Fitting a nanobody to a GntR-family regulatory protein

A phenylalanine sat between two arginines on one helix of the target, a GntR-family regulatory protein from Micromonosporaceae. The binder was a nanobody, numbered here sequentially along its chain. All structures were models, and all binding effects were predicted from them rather than measured.

Target sequence: MPAKPKWAQLADHLRGQIASGELAPGDKLPSTAQLCQEHGVSTIVVRQAIFALRTEGLVEGVQGVGVFVAERPES

Starting binder, the first template: QVQLVESGGGLVQAGGSLRLSCAASGSLSDLQFIGWYRQAPGKQRDFLAVITSGGSTSYADSVKGRFTISRDNAKNTAYLQMNSLKVEDTAVYYCAADEKRNPLTVYWGQGTQVTVSS

Modelled complex:
Amino acid sequence: MPAKPKWAQLADHLRGQIASGELAPGDKLPSTAQLCQEHGVSTIVVRQAIFALRTEGLVEGVQGVGVFVAERPES
Amino acid sequence: QVQLVESGGGLVQAGGSLRLSCAASGSLSDLQFIGWYRQAPGKQRDFLAVITSGGSTSYADSVKGRFTISRDNAKNTAYLQMNSLKVEDTAVYYCAADEKRNPLTVYWGQGTQVTVSS
């Protein structure tokens, strides 16, 4: 079977950190540059993973500041 | 600021087809990702499909082979072609996008209802 896309693998990893509480509500995610470096992926891969998490309501972006775990995830 | 407007929803019999449109107020070429989602009453919003500015696509397993996402930059519109529709596809369908220049903001449409009757 074809390998899971890198963006989906990164999204799963971050989703897992949020579910476990390693990244708690209100925590800032690593920057795009840090995620690229830590995971060996391109900026576009990181952006697609973050887009997926944002559309799921798990994270929120703050323009000029960064991406944060949503304070009130699914109730 | 980008505004997205979905259209093309409606009532359709099972086995039928619909094409949804997501019209953008700005240039579609300024968007990096455009995705389609749906939410049935009492359920969480489900990912369906995403297309990149470069044309790469990804689909949820539940719709792979039945749904096709596409984009037409000349018309500033993205599409979701839905074939072989089933009653369980009944939902409000949303498009969402981000800008290449402003990746931290996700823009959502207001949704279009799709109802599949047996």

At the outset, the binder's CDR1 and CDR3 met the target's Phe51 and Arg47, and CDR3 also reached Arg54. CDR2 touched target Trp7, and the framework covered target Thr55. Each mutant was compared with the template, the best design up to that point.

With Gln32Glu/Leu104Met, predicted affinity rose, and the mutant became the template. In CDR1, Glu32 lay against target Ile44 and Arg47 as glutamine had. In CDR3, Met104 gave up a backbone hydrogen bond to target Arg54 but extended its reach from Gly61 to Val62, Gln63 and Val67. Either mutation could have been responsible.

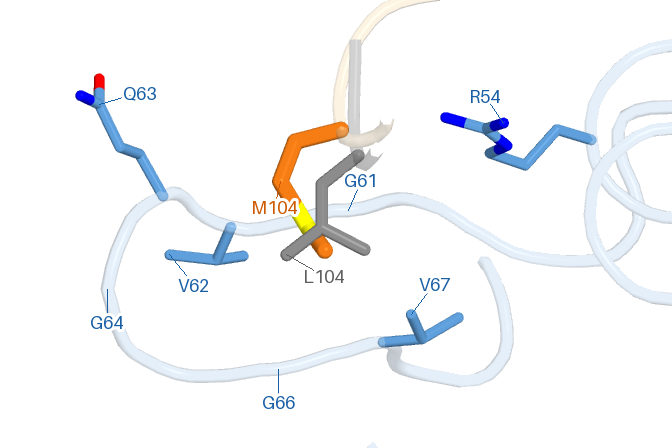
Leu104Met near target Gly61, Val62, Gln63 and Val67, with the old side chain gray, the new one orange and target residues blue. These views use one predicted model apiece and draw its polar contacts as dashes; some don't hold up in repeat predictions, and the text doesn't count them.

In the Val106Leu mutant, modelled recognition was better, and the mutation was kept. Valine at this CDR3 position had touched target Phe51 and Arg54. Leucine, one carbon longer, also reached Thr55, probably covering that patch of helix more fully.

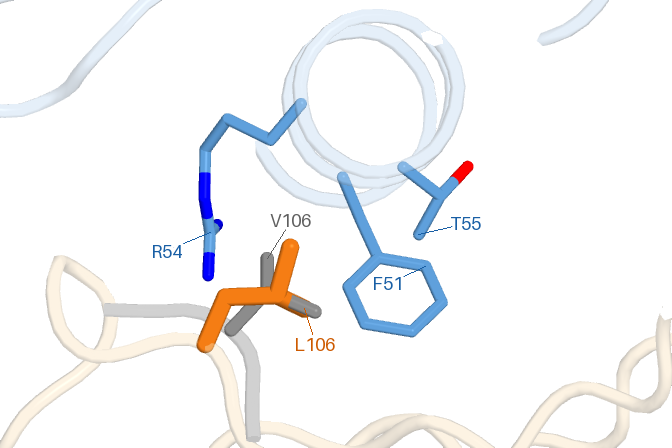
Val106Leu beside target Phe51, Arg54 and Thr55.

The Met104Leu mutant was predicted to perform on a par with the template, which stayed in place. Leucine touched target Gly61 and Val62, whereas methionine had covered Gly61, Gln63 and Val67. This surface apparently accepted either hydrophobic side chain.

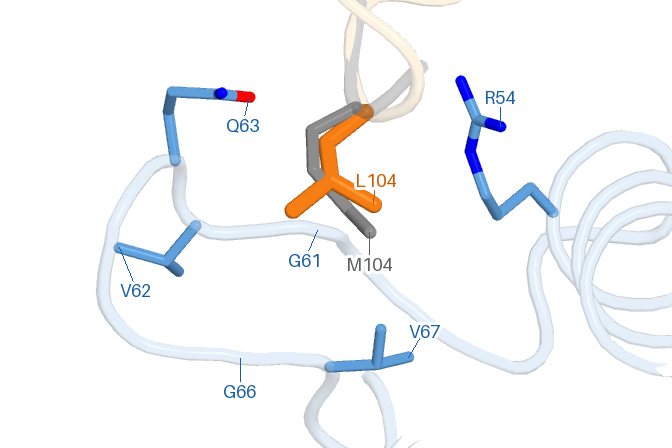
Met104Leu near target Gly61, Val62, Gln63 and Val67.

Scoring Asp98Gly/Pro103Asn, both in CDR3, suggested essentially unchanged binding, so neither was adopted. Gly98 lost the aspartate's salt bridges to target Arg47 and Arg54 and only grazed Phe51. Asn103 kept none of proline's contacts with those arginines, and the binder's Glu99 lost a backbone hydrogen bond to Arg47. Its Glu32, however, gained a salt bridge to Arg47, perhaps compensating.

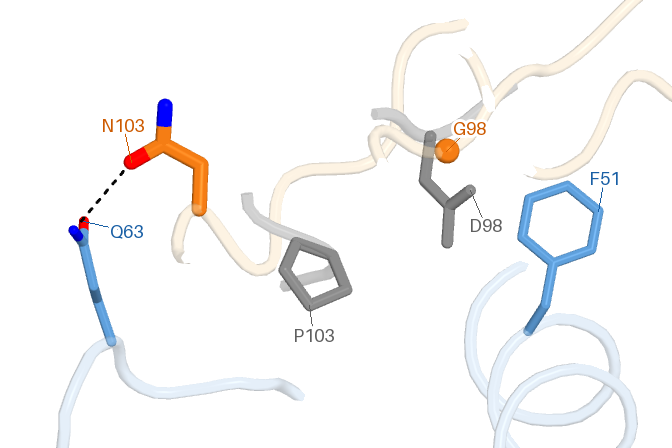
Asp98Gly/Pro103Asn near target Phe51 and Gln63, with the old binder laid onto the new pose.

With Leu106Ala, predicted affinity fell sharply, and the template was retained. Leucine had spanned target Phe51, Arg54 and Thr55, but the mutant could not be placed with confidence. A lone methyl group was probably too small for this patch.

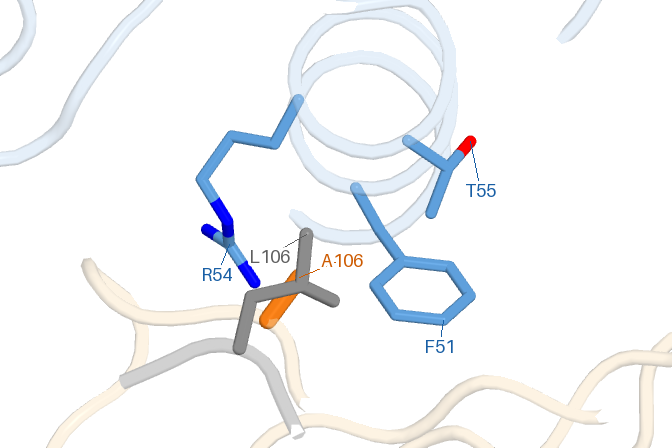
Leu106Ala beside target Phe51, Arg54 and Thr55.

In the Asp98Asn mutant, computed recognition improved, making it the new template. Asparagine stayed against target Phe51 but gave up both salt bridges, and the binder's Glu99 again lost its bond to Arg47. Meanwhile Glu32 paired with target Arg47, and the Met104 backbone bonded to Arg54. A neutral residue at 98 may have freed Arg47 for Glu32, as glycine seemed to, while asparagine also preserved the packing.

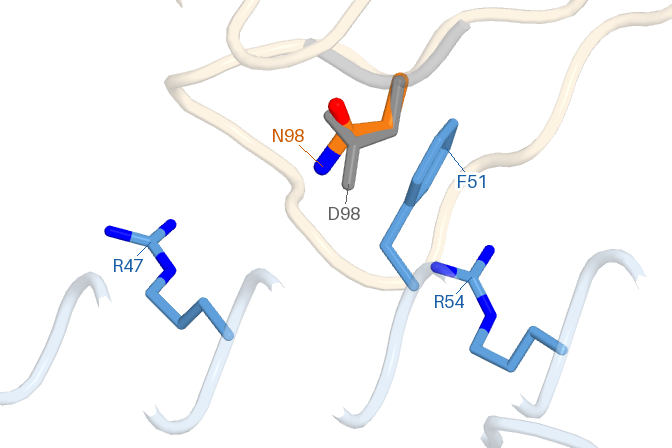
Asp98Asn among target Arg47, Phe51 and Arg54.

The Phe33Leu/Pro103Lys mutant was predicted to perform far worse than the template and was discarded. No reliable pose emerged. In CDR1, Phe33 had covered target Ile44, Arg47, Gln48 and Phe51, while Pro103 had touched Arg47 and bonded to Arg54 through its backbone. Losing the broad ring or bringing a positive charge near the arginines could each have hurt.

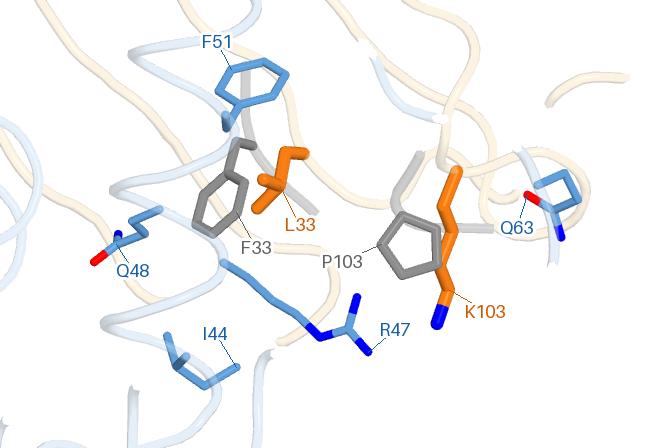
Phe33Leu/Pro103Lys near target Ile44, Arg47, Gln48, Phe51 and Gln63.

Scoring Leu106Glu suggested much poorer binding, and leucine stayed. Its contacts with target Phe51, Arg54 and Thr55 gave way to an uncertain pose. Although an arginine was close, this spot seemed to need nonpolar bulk, and burying a carboxylate is costly.

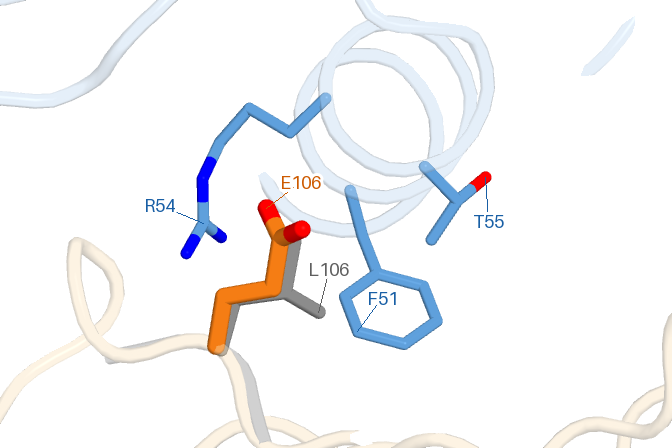
Leu106Glu laid onto the template's pose, beside target Phe51, Arg54 and Thr55.

With Asn102Glu/Leu106Val, both in CDR3, predicted affinity stayed about where it was, and so did the template. Asn102 had only brushed target Gln63, and glutamate found no steady partner. Val106 lost target Thr55, and the binder's Pro103 and Thr105 lost backbone bonds to Arg54. Its Met104 left target Gln63 for Ile50, Arg54 and Glu60, which may have offset those losses.

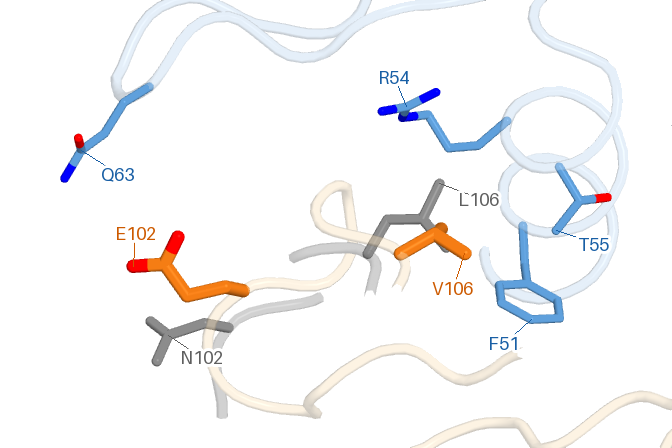
Asn102Glu/Leu106Val near target Phe51, Arg54, Thr55 and Gln63.

In the Phe33Tyr/Ser58Asn/Thr105Ile mutant, modelled recognition was far poorer, and all three mutations were dropped. They altered the ring on the target helix, the CDR2 serine hydrogen-bonded to target Trp7, and a CDR3 residue whose backbone bonded to Arg54. Without a dependable pose, the loss could not be traced to any one.

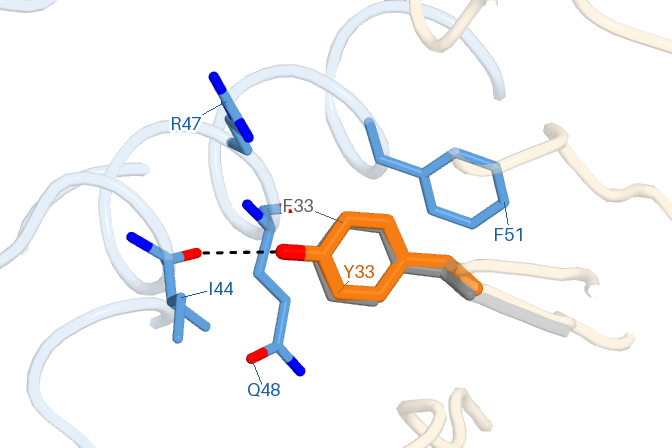
Phe33Tyr beside target Ile44, Arg47, Gln48 and Phe51.

The Ser58Gly mutant was predicted to perform far worse than the template and was set aside. Serine had both hydrogen-bonded to and rested against target Trp7, whereas glycine hardly reached it. A new hydrogen bond from framework Tyr37 to target Thr55 did not make up the difference. The small polar side chain appeared to anchor this edge of the interface.

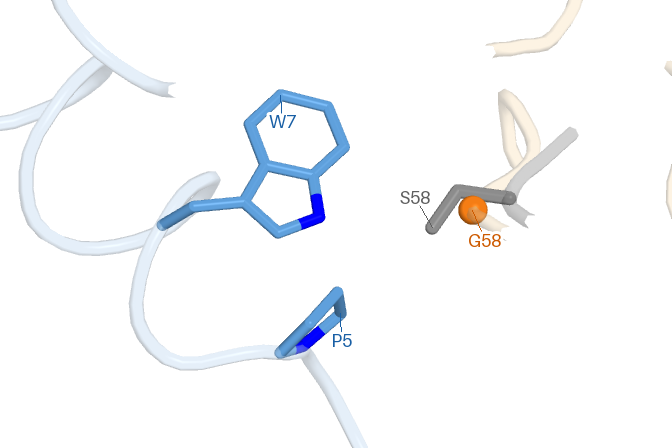
Ser58Gly near target Pro5 and Trp7.

Scoring Glu32Gln/Met104Leu suggested much poorer binding, with no trustworthy pose, and the template stood. Glu32 had formed a salt bridge with target Arg47, and Met104 had contacted Arg54, Gly61, Gln63 and Val67. Since Met104Leu alone had been neutral, the lost charge was the likelier cause, although that comparison came from a template still carrying Asp98.

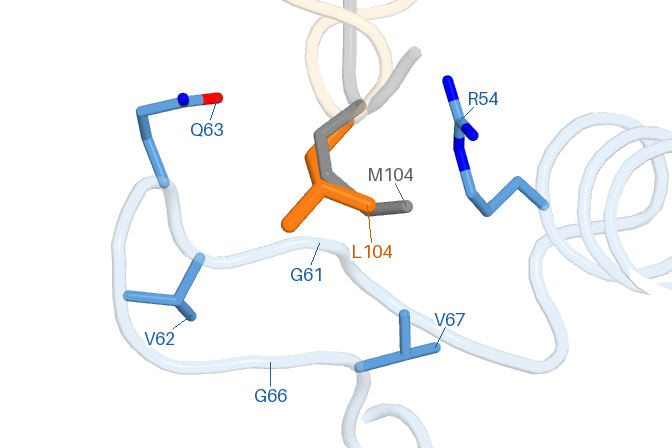
Met104Leu near target Arg54, Gly61, Gln63 and Val67.

With Leu28Ile/Thr52Val/Met104Leu, predicted affinity rose, and all three were carried forward. CDR1 position 28 made no steady contact before or after. Leu104 lost target Gln63 but kept Gly61, Val67 and the backbone bond to Arg54. In CDR2, Thr52 had skimmed target Gln48, whereas Val52 settled against Ile44. Replacing a hydroxyl with a methyl plausibly suited that nonpolar neighbor, though this mutation was never tested alone.

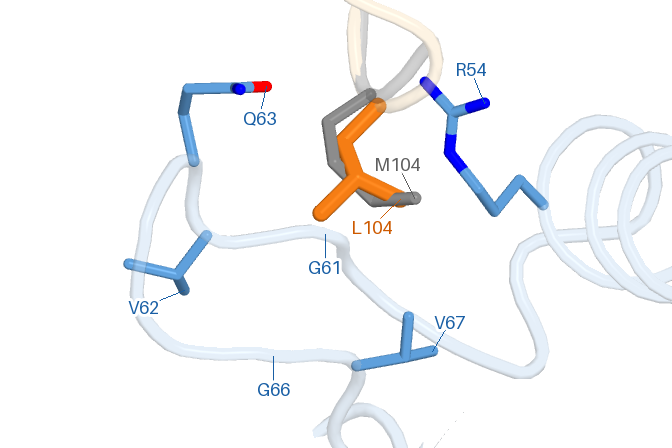
Met104Leu beside target Arg54, Gly61, Gln63 and Val67.

In the Phe33Ile/Ser58Pro/Leu106Glu mutant, computed recognition was far poorer, leaving the template unchanged. The mutations removed the ring on the target helix, the hydroxyl at target Trp7 and the leucine over Phe51, and no confident placement was found. Leu106Glu alone had been very damaging, so little could be learned about the other two.

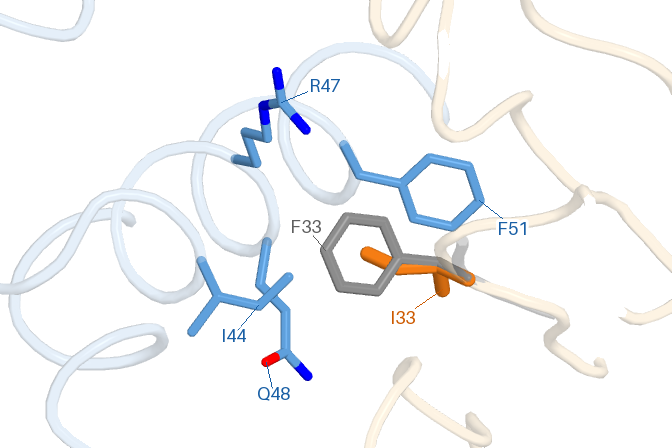
Phe33Ile laid onto the template's pose, near target Ile44, Arg47, Gln48 and Phe51.

The Val52Thr/Asn102Tyr/Leu106Val mutant was predicted to perform worse than the template and was not kept. Tyr102 gained packing on target Gln63, and the binder's Lys100 gained a backbone bond to Arg47. However, binder positions 52 and 32 both lost target Ile44, Val106 lost Thr55, and Thr105 lost its bond to Arg54. Together, the losses seemed to outweigh the gains.

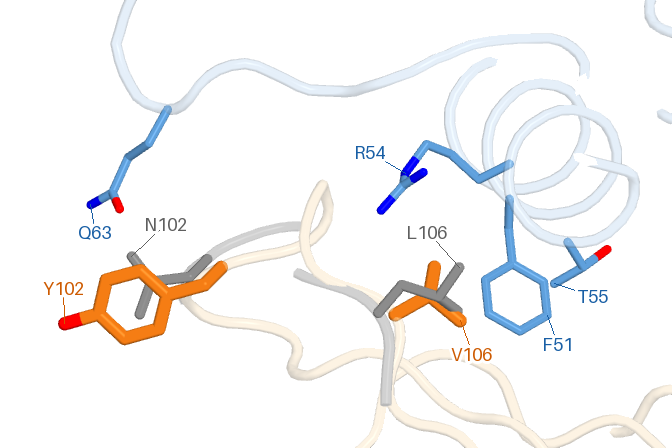
Asn102Tyr/Leu106Val near target Phe51, Arg54, Thr55 and Gln63.

Scoring Glu32Val/Phe33Glu suggested much poorer binding, and the pair was rejected. Valine could not replace the salt bridge to target Arg47, and glutamate put a charge where a ring had covered Ile44 and Phe51. The pose was too uncertain to separate these effects.

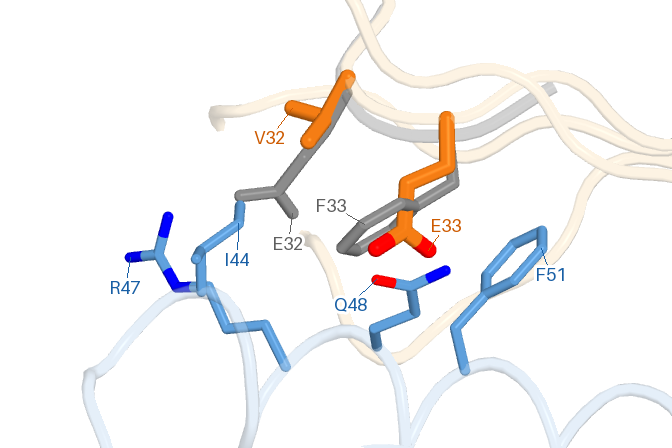
Glu32Val/Phe33Glu laid onto the template's pose, near target Ile44, Arg47, Gln48 and Phe51.

The best design overall was the template established by Leu28Ile/Thr52Val/Met104Leu. It differed from the start by Leu28Ile/Gln32Glu/Thr52Val/Asp98Asn/Val106Leu, had a confidently modelled interface, and was predicted to bind far better.

Final binder: QVQLVESGGGLVQAGGSLRLSCAASGSISDLEFIGWYRQAPGKQRDFLAVIVSGGSTSYADSVKGRFTISRDNAKNTAYLQMNSLKVEDTAVYYCAANEKRNPLTLYWGQGTQVTVSS

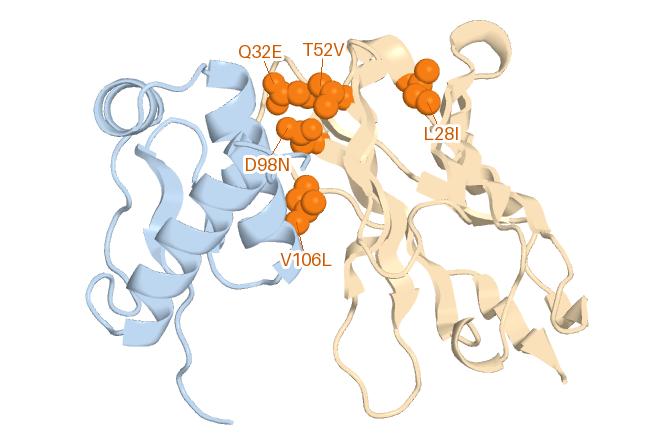
The final complex, with the target pale blue, the binder pale orange and side chains that differ from the start as orange spheres.

The predictions favored nonpolar cover for the target helix, with leucine at binder position 106 over Phe51 and Thr55, phenylalanine at 33, and probably valine at 52 against Ile44. They favored glutamate at 32 for target Arg47, neutral asparagine at 98 beside Phe51, and serine at 58 for Trp7. Target Arg54 was held by the backbone of binder residues 103 to 105, with leucine or methionine acceptable at 104.

The clearest things to avoid were alanine or glutamate at 106 and glycine at 58. Replacing Glu32 or Phe33 also went with large predicted losses, although always alongside other mutations.